# Nanobody variants against a polymerase nucleotidyl transferase domain-containing protein

Target, the polymerase nucleotidyl transferase domain-containing protein (possibly one domain of it): MKVDLTSLMAELKEGLQTLYGDRLKGLYLFGSYARHEADEESDVDVLVVLDRVDNYSQEIDRTGQMVSVLSLEHGVTISRVFATEQRWLEDQTMFFLNVREEAVPV

Starting nanobody and first template, numbered sequentially: QVQLQESGGGLVQPGSSLRLSCAASGFTFEDSLMAWVRQAPGKGPEWVSSINVVLGNTWYATSVKGRFSISRDNPSKTLYLQMNSLRPEDSAVYYCARTDLETNMPGWEYRGQGTQVTVSS

Predicted structure:
């Protein structure tokens, strides 16, 4: 399976920019696609950096339809994680330490 | 208040399988980012795998992808790590860890006491 990653990331960024405007502080690809190790079963892992996250489930709901449509259109599962700028820059938990080492800006 | 207790470690031969468990309490398990982290003697901690309990998405370190599988059972508040095709370099103390996803501040990682996994020929 071959996903057009460039097209997918552009569409995702455009959708997120429309949805969030100035609240969108960054968008990063991580995981196997960022490491060039993806296979047919790999998720497209993205980190969505926002100015604030008051309710994590709300951000899941807000982005759900757009993510589902893009996933169907491109034939992949898109996994999304939300974080604030401060968490993205400063969080010392092992997940975020790993993500920061491999993440690629979109 | 957060309590995590790992179990299921042991001494095994290369190529064997083990399943680790982590009993969790003191937080809303269903709203957590959970992880397995391991630490070998004389080395720093190494991230192994994470699961977003809300969405079910999983992530793996390159060194274990394809061999290890993270999962959870929400009713029992239990995190699992299925480890297949074990190698000597997998030998470590394995810790279950939790990160709170609902804070705007940098998170902190809560860990249990760990469970020893030793893979020797």
């Amino acid at each position: 399976m071959k996903v057009d990653l460039t097209s997918l990331m552009a569409e995702l960024k455009e959708g997120l920019q429309t949805l969030y405007g100035d609240r969108l502080k960054g968008l990063y690809l991580f995981g196997s696609y960022a490491r060039h190790e993806a296979d047919e079963e790999s998720d497209v892992d993205v980190l969505v950096v926002l100015d604030r996250v008051d309710n994590y489930s709300q951000e899941i709901d807000r982005t759900g339809q757009m993510v589902s449509v893009l996933s169907l259109e491109h034939g992949v599962t898109i996994s999304r994680v939300f974080a604030t700028e401060q968490r993205w820059l400063e969080d010392q938990t092992m997940f975020f330490l790993n993500v920061r080492e491999e993440a690629v800006p979109v | 208040q957060v309590q995590l207790q790992e179990s299921g470690g042991g001494l095994v031969q290369p190529g064997s399988s083990l399943r680790l468990s982590c009993a969790a309490s003191g937080f809303t398990f269903e709203d957590s980012l959970m992880a397995w982290v391991r630490q070998a003697p004389g080395k720093g901690p190494e991230w192994v795998s994470s699961i977003n309990v809300v969405l079910g998405n999983t992530w793996y370190a390159t060194s274990v992808k394809g061999r290890f599988s993270i999962s959870r059972d929400n009713p029992s508040k239990t995190l699992y790590l299925q480890m297949n095709s074990l190698r000597p370099e997998d030998s470590a103390v394995y810790y279950c860890a939790r990160t709170d996803l609902e804070t705007n501040m940098p998170g902190w990682e809560y860990r249990g006491q760990g469970t020893q996994v030793t893979v020797s020929s």

Every structure and effect on binding described here comes from computation, with no experiment behind it.

## The CDRs and their target partners

The first variant combines p.Thr99Glu and p.Gly107Ser in CDR3, and is predicted to diminish binding. In the template, Thr99 rests against target Thr93, and the Gly107 backbone hydrogen-bonds to target Asp91. The variant has no reliable pose, so its contacts are unknown, but an added carboxylate may be unwelcome near that aspartate.

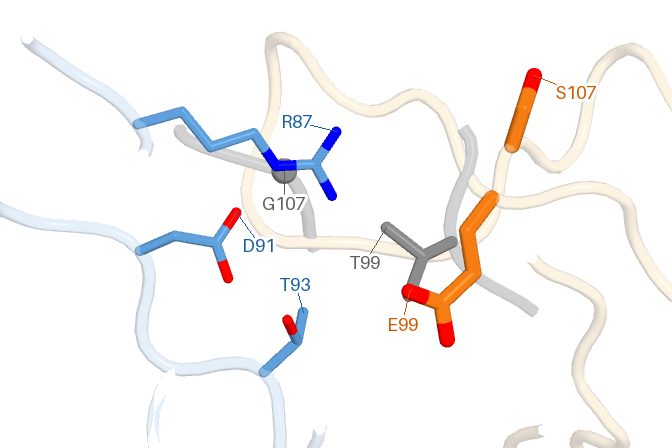
p.Thr99Glu and p.Gly107Ser, with old side chains gray, new ones orange, and target Arg87, Asp91 and Thr93 blue. In every panel, a dashed line is a polar contact in that particular model; a bond that most other predictions lack is treated as absent in the text.

Pairing p.Leu33Tyr with p.Glu109Val is predicted to be deleterious. Leu33 in CDR1 meets target Phe95, while Glu109 in CDR3 lies against target Thr93 and Met94. Tyrosine could crowd the first site, or valine fall short at the second, though the modelled complex is too uncertain to tell.

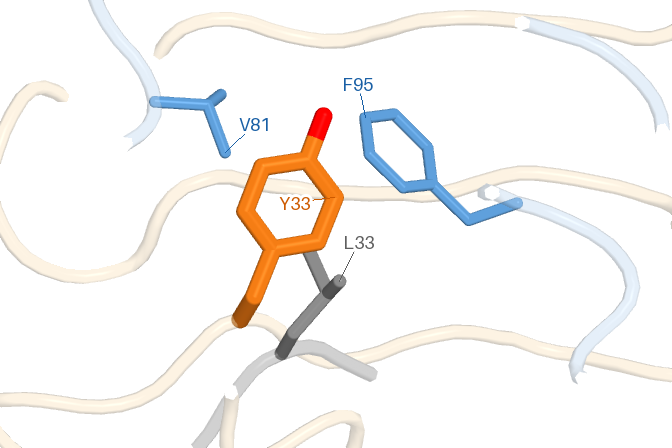
p.Leu33Tyr beside target Val81 and Phe95.

In CDR2, p.Leu55Asn with p.Asn57Glu is predicted to diminish binding. Leu55 contacts target Ile60, and Asn57 both touches and hydrogen-bonds to target Ser79. The variant cannot be placed with confidence, leaving the loss of a nonpolar side chain and the new charge as possible causes.

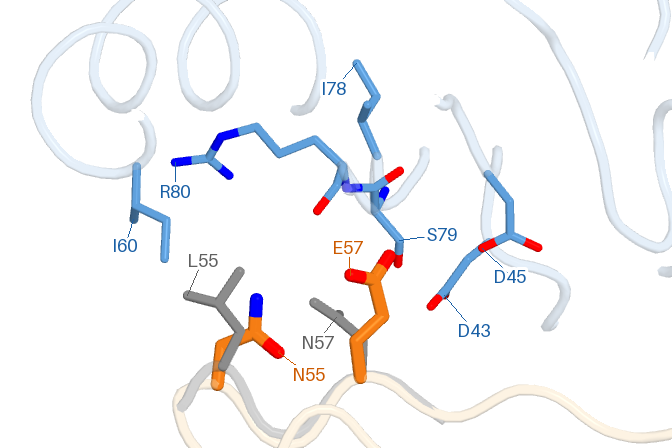
p.Leu55Asn and p.Asn57Glu laid onto the template's pose, near target Asp45, Ile60 and Ser79.

The changes p.Thr99Asp and p.Gly107Ser are together predicted to be deleterious. No dependable model shows what becomes of the contacts with target Thr93 and Asp91. Both acids at binder position 99 fare poorly, but each comes with Ser107, which could itself restrict the backbone freedom that glycine provides.

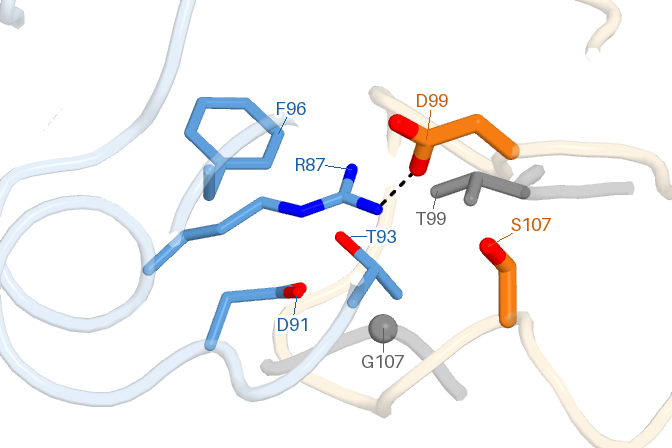
p.Thr99Asp and p.Gly107Ser with target Arg87, Asp91, Thr93 and Phe96.

A variant carrying p.Asp100Asn and p.Leu101Tyr is predicted to diminish binding. Asp100 bonds to target Arg87 through its own backbone, which asparagine could in principle do too. Leu101 leans on target Tyr56, where a second ring may fit badly, although there is no trustworthy pose to check this against.

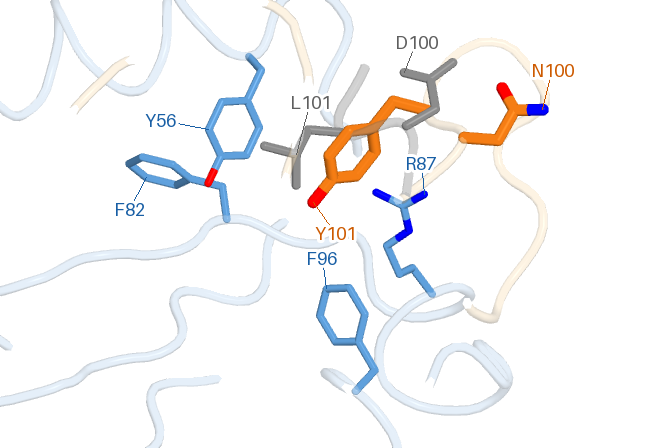
p.Asp100Asn and p.Leu101Tyr overlaid on the template's pose, with target Tyr56, Phe82 and Arg87.

For p.Leu33Ala plus p.Glu109Pro, the predicted effect is deleterious. Alanine offers target Phe95 less surface than leucine does, and proline constrains the backbone beside target Thr93 and Met94. Either could matter, and the new geometry is unresolved.

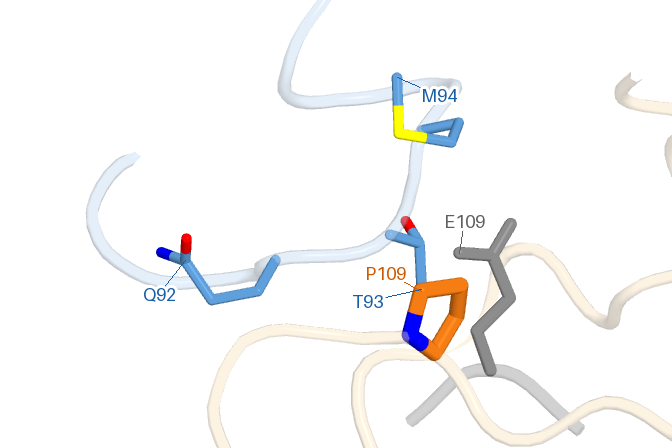
p.Glu109Pro next to target Gln92, Thr93 and Met94.

Combining p.Thr99Glu with p.Thr103Val is predicted to diminish binding. In the template, Thr99 contacts target Thr93, whereas Thr103 only grazes target Arg87. The variant's contacts are uncertain, but a poor result without Ser107 adds to the suspicion that an acid does not suit position 99.

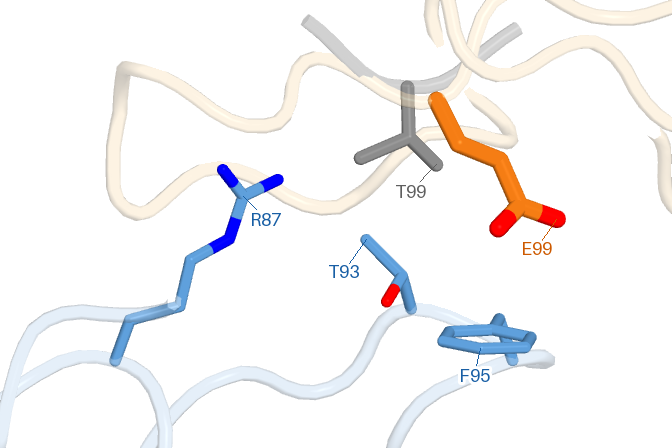
p.Thr99Glu among target Arg87, Thr93 and Phe95.

Also in CDR3, p.Glu102Asp with p.Pro106Val is predicted to be deleterious. Glu102 hardly reaches target Val53 and Tyr56, while Pro106 sits against target Gln86 and Glu90. Removing the proline ring may loosen the loop, an inference made without a reliable model of the variant.

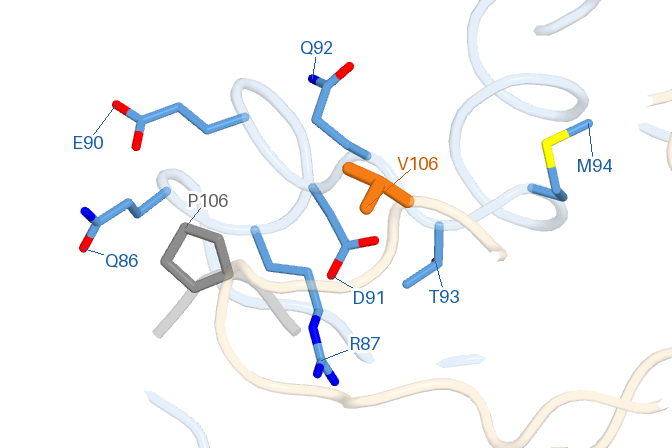
p.Pro106Val superimposed on the template's pose, near target Gln86, Glu90 and Asp91.

The CDR2 pair p.Ser50Val and p.Leu55Ser is predicted to diminish binding. Ser50 lies against target Phe95, where a branched side chain may be too bulky, and serine at 55 offers target Ile60 little nonpolar surface. No convincing pose emerges to separate these possibilities.

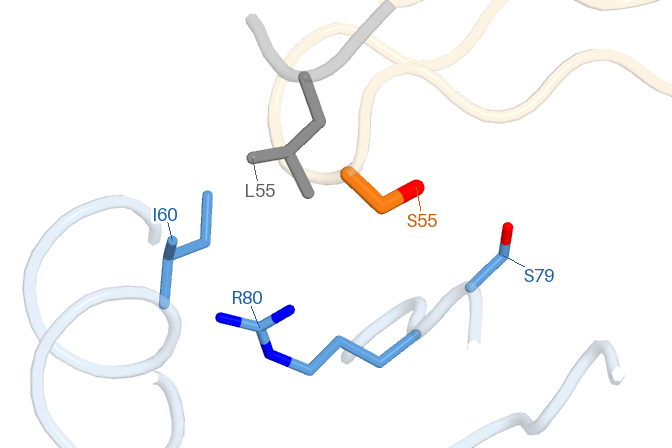
p.Leu55Ser laid onto the template's pose, with target Ile60, Ser79 and Arg80.

Introducing p.Trp59Ile and p.Asn104Met is predicted to be deleterious. Trp59 covers target Phe30, Val81 and Phe95 and hydrogen-bonds to target Asp45. Asn104 bonds to target Asp54 and the backbone of target Val53. The new arrangement is unclear, but neither replacement side chain can donate a hydrogen bond, so both sites plausibly suffer.

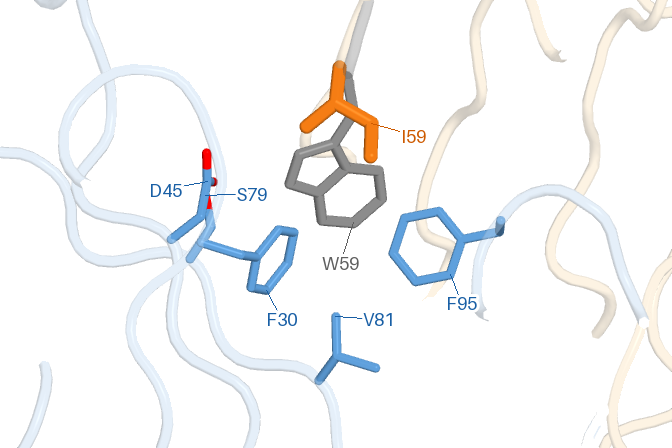
p.Trp59Ile overlaid on the template's pose, among target Phe30, Asp45, Val81 and Phe95.

Shortening two leucines, through p.Leu55Ala and p.Leu101Val, is predicted to diminish binding. The originals reach target Ile60 and Tyr56, respectively. Smaller side chains would probably bury less of those residues, though the variant's placement is doubtful. The starting design remains the template.

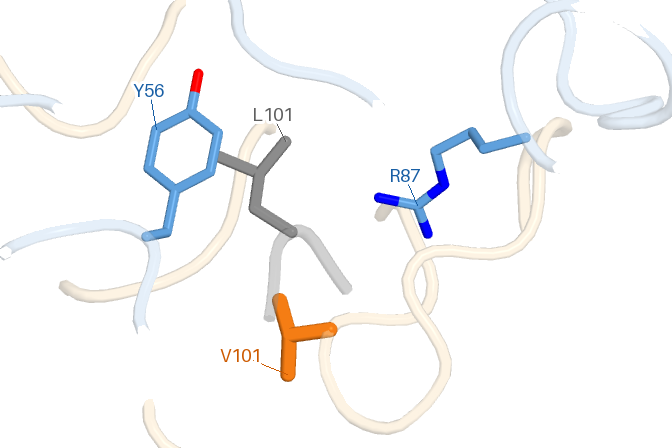
p.Leu101Val in the template's pose, beside target Tyr56 and Arg87.

## Around target Tyr56 and Ile60

Together, p.Asn52Ile and p.Glu102Asn are predicted to boost binding greatly. Asn52 in CDR2 only brushes target Tyr56, whereas Ile52 packs against both that ring and target Val81. In CDR3, the marginal contacts of Glu102 give way to a hydrogen bond from Asn102 to the backbone of target Tyr56.

The two loops thus seem to match different parts of one residue, with a hydrocarbon for its ring and an amide for its main chain, though neither change is tested alone. Elsewhere, Thr99 gains a hydrogen bond to target Arg87, while Asn57 and Trp59 lose packing against target Ser79 and Asp45, respectively. This variant becomes the template.

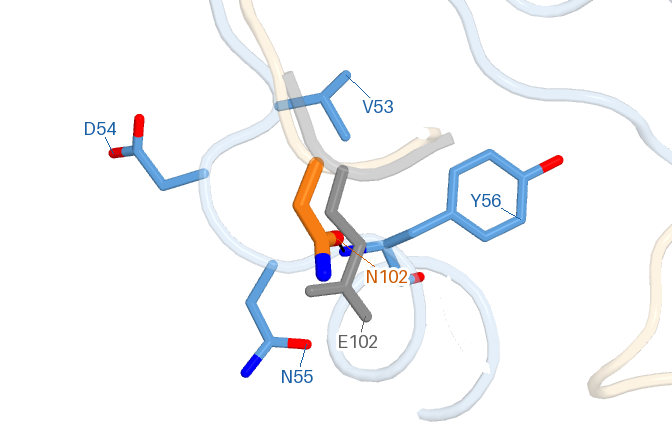
p.Glu102Asn alongside target Val53, Asp54, Asn55 and Tyr56.

On that template, p.Leu55Met with p.Gly107Asn is predicted to be strongly deleterious. No credible pose shows whether the contacts with target Ile60 and Asp91 survive. Methionine keeps position 55 nonpolar, so losing the small, flexible glycine seems the likelier problem.

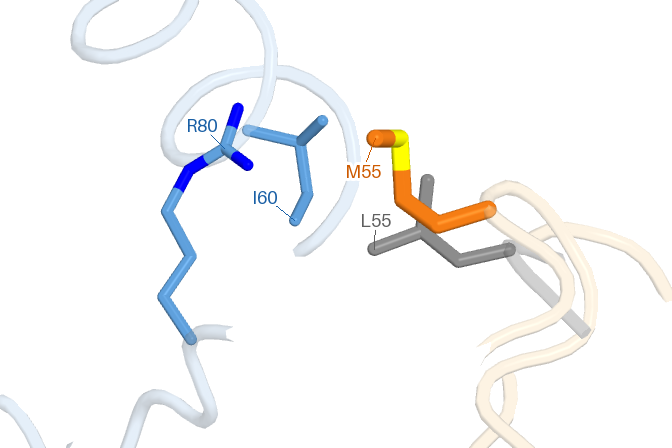
p.Leu55Met near target Ile60 and Arg80.

## The target's Asp91–Thr93 loop

The variant with p.Thr99Arg and p.Trp108Lys is predicted to be beneficial. Thr99 hydrogen-bonds to target Arg87 and touches target Thr93. Arg99 gives up that bond but packs against both residues, hydrogen-bonds to target Thr93 and forms a salt bridge with target Asp91. Trp108 has no consistent partner, whereas Lys108 lies against target Gln92, and Gly107 gains a backbone-to-backbone bond with that glutamine.

These gains apparently outweigh placing Arg99 near the like charge of target Arg87, although each change's share is unknown. Both are carried into the new template.

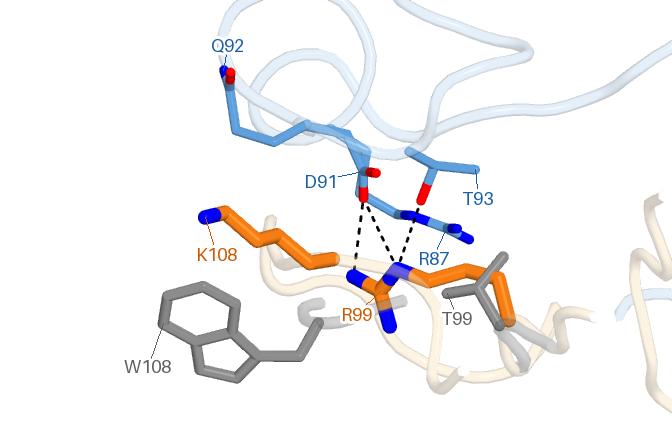
p.Thr99Arg and p.Trp108Lys with target Arg87, Asp91, Gln92 and Thr93.

Adding p.Leu55Asp and p.Gly107Ala is predicted to diminish binding. Asp55 still contacts target Ile60, but Ala107 loses glycine's backbone bonds to target Asp91 and Gln92 and merely skims target Arg87. Arg99 also stops packing against target Thr93, and Glu109 loses its packing and hydrogen bond with target Met94. The added methyl may displace this stretch of CDR3, and new contacts from Val54 to target Tyr56 and Asn102 to target Asp54 do not appear to compensate.

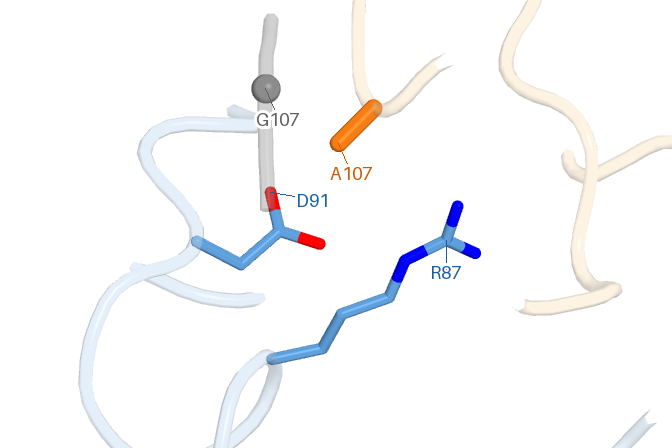
p.Gly107Ala beside target Arg87 and Asp91.

## Target Phe95 and the surrounding surface

A large drop in binding is predicted for p.Ser50Trp with p.Trp59Phe. Ser50 touches only target Phe95, while Trp50 also reaches target Phe30 and Val81. Phe59 contacts target Phe30 and Asp45, but lacks Trp59's hydrogen bond to that aspartate and its packing against target Val81 and Phe95.

Binder Asn57 and Thr62 gain hydrogen bonds, yet Arg99 and Gly107 lose theirs to target Thr93 and Gln92, respectively. Moving the indole may shift the whole nanobody at CDR3's expense. The template stays as it is.

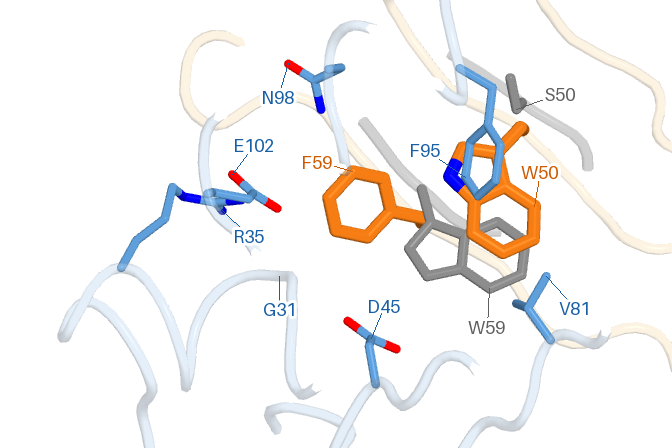
p.Ser50Trp and p.Trp59Phe with target Arg35, Asp45, Val81 and Phe95.

The combination of p.Leu55Asp and p.Met105Gly is predicted to be neutral, and is not kept. Asp55 preserves the contact with target Ile60. Met105 lightly touches target Gln86, Arg87 and Asp91, and Gly105 only the first. The Leu101 backbone gains a bond to target Arg87, while Asn57 and Gly107 lose their hydrogen bonds to the target.

Leucine therefore seems dispensable at 55, which points to Ala107 as the trouble in the earlier Asp55 variant. The Gly107 bonds alone cannot explain that result, since they vanish here too.

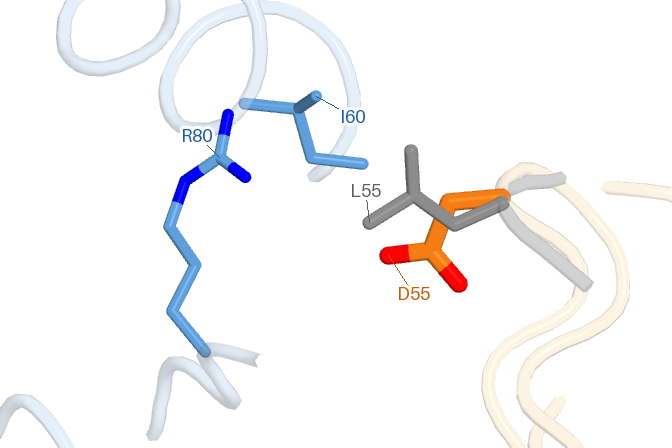
p.Leu55Asp next to target Ile60 and Arg80.

With p.Leu33Val and p.Gly107Thr, binding is predicted to diminish sharply. Valine shortens the reach toward target Phe95, and threonine puts a branched side chain where the binder's backbone meets target Asp91 and Gln92. The complex cannot be modelled reliably, but the outcome agrees with the other replacements of Gly107.

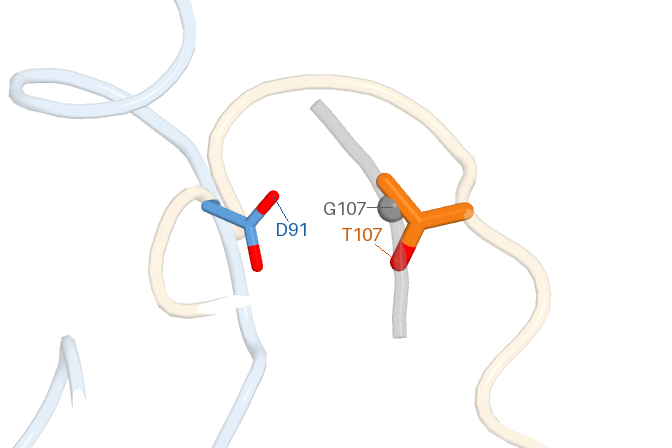
p.Gly107Thr laid onto the template's pose, beside target Asp91.

The pair p.Val54Ser and p.Met105Tyr is predicted to be strongly deleterious. Before and after, position 54 only grazes target Ser57 and Ile60, and position 105 stays in light contact with target Gln86 and Arg87. The Leu101 backbone gains a bond to target Arg87, Gly107 loses its backbone bonds, and Glu109 stops packing against target Met94. CDR3 may shift, but the neutral variant shares much of this pattern, so the contacts do not explain the size of the effect.

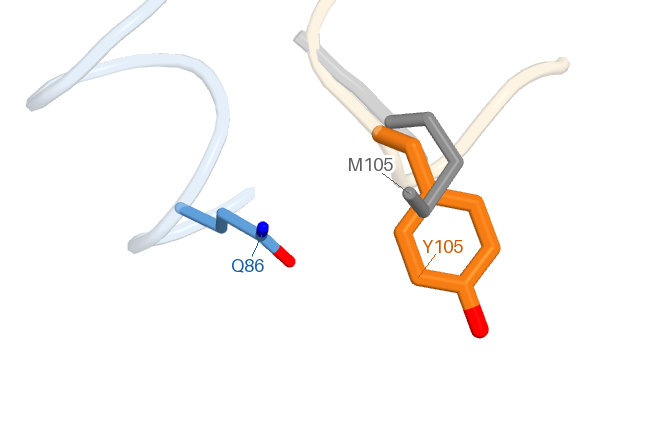
p.Met105Tyr near target Gln86.

## The interface as a whole

The best design carries p.Asn52Ile, p.Thr99Arg, p.Glu102Asn and p.Trp108Lys. Its interface is modelled with confidence, and it is predicted to bind far better than the start.

Its sequence: QVQLQESGGGLVQPGSSLRLSCAASGFTFEDSLMAWVRQAPGKGPEWVSSIIVVLGNTWYATSVKGRFSISRDNPSKTLYLQMNSLRPEDSAVYYCARRDLNTNMPGKEYRGQGTQVTVSS

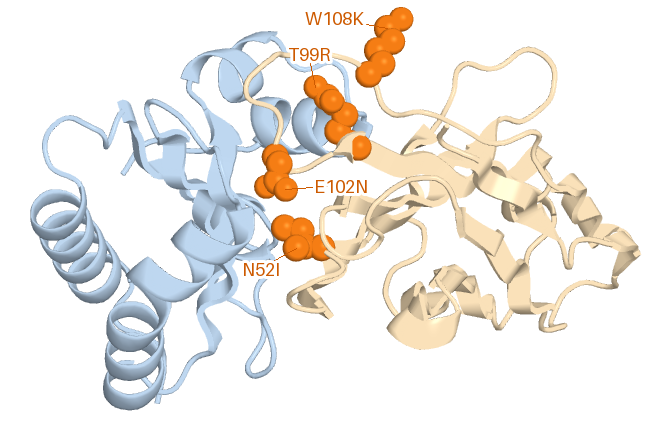
The final complex, with the target pale blue, the binder pale orange and side chains that differ from the start as orange spheres.

The predictions favor nonpolar cover for the target's hydrophobic residues. Binder Ile52 and Leu101 meet target Tyr56, while Leu33, a small Ser50 and Trp59 surround target Phe95, with the indole also bonding to target Asp45. Framework Val37, Pro45 and Trp47 cover target Met94, though no variant tests them.

Along the target's loops, the predictions favor well-placed polar groups: amides at binder positions 102 and 104 for target Val53 through Tyr56, and long, basic side chains at 99 and 108 for target Asp91 through Thr93. They also favor keeping Gly107, with Pro106 and Glu109 contacting the target on either side. Binder position 55 appears more tolerant.

The changes to avoid, on these predictions, are acids at 99, any side chain at 107, extra bulk at 50, substitutes for Leu33 or Leu101, and loss of the hydrogen-bond donors at 59 and 104. Because every variant changes two residues, each single-position preference remains an inference.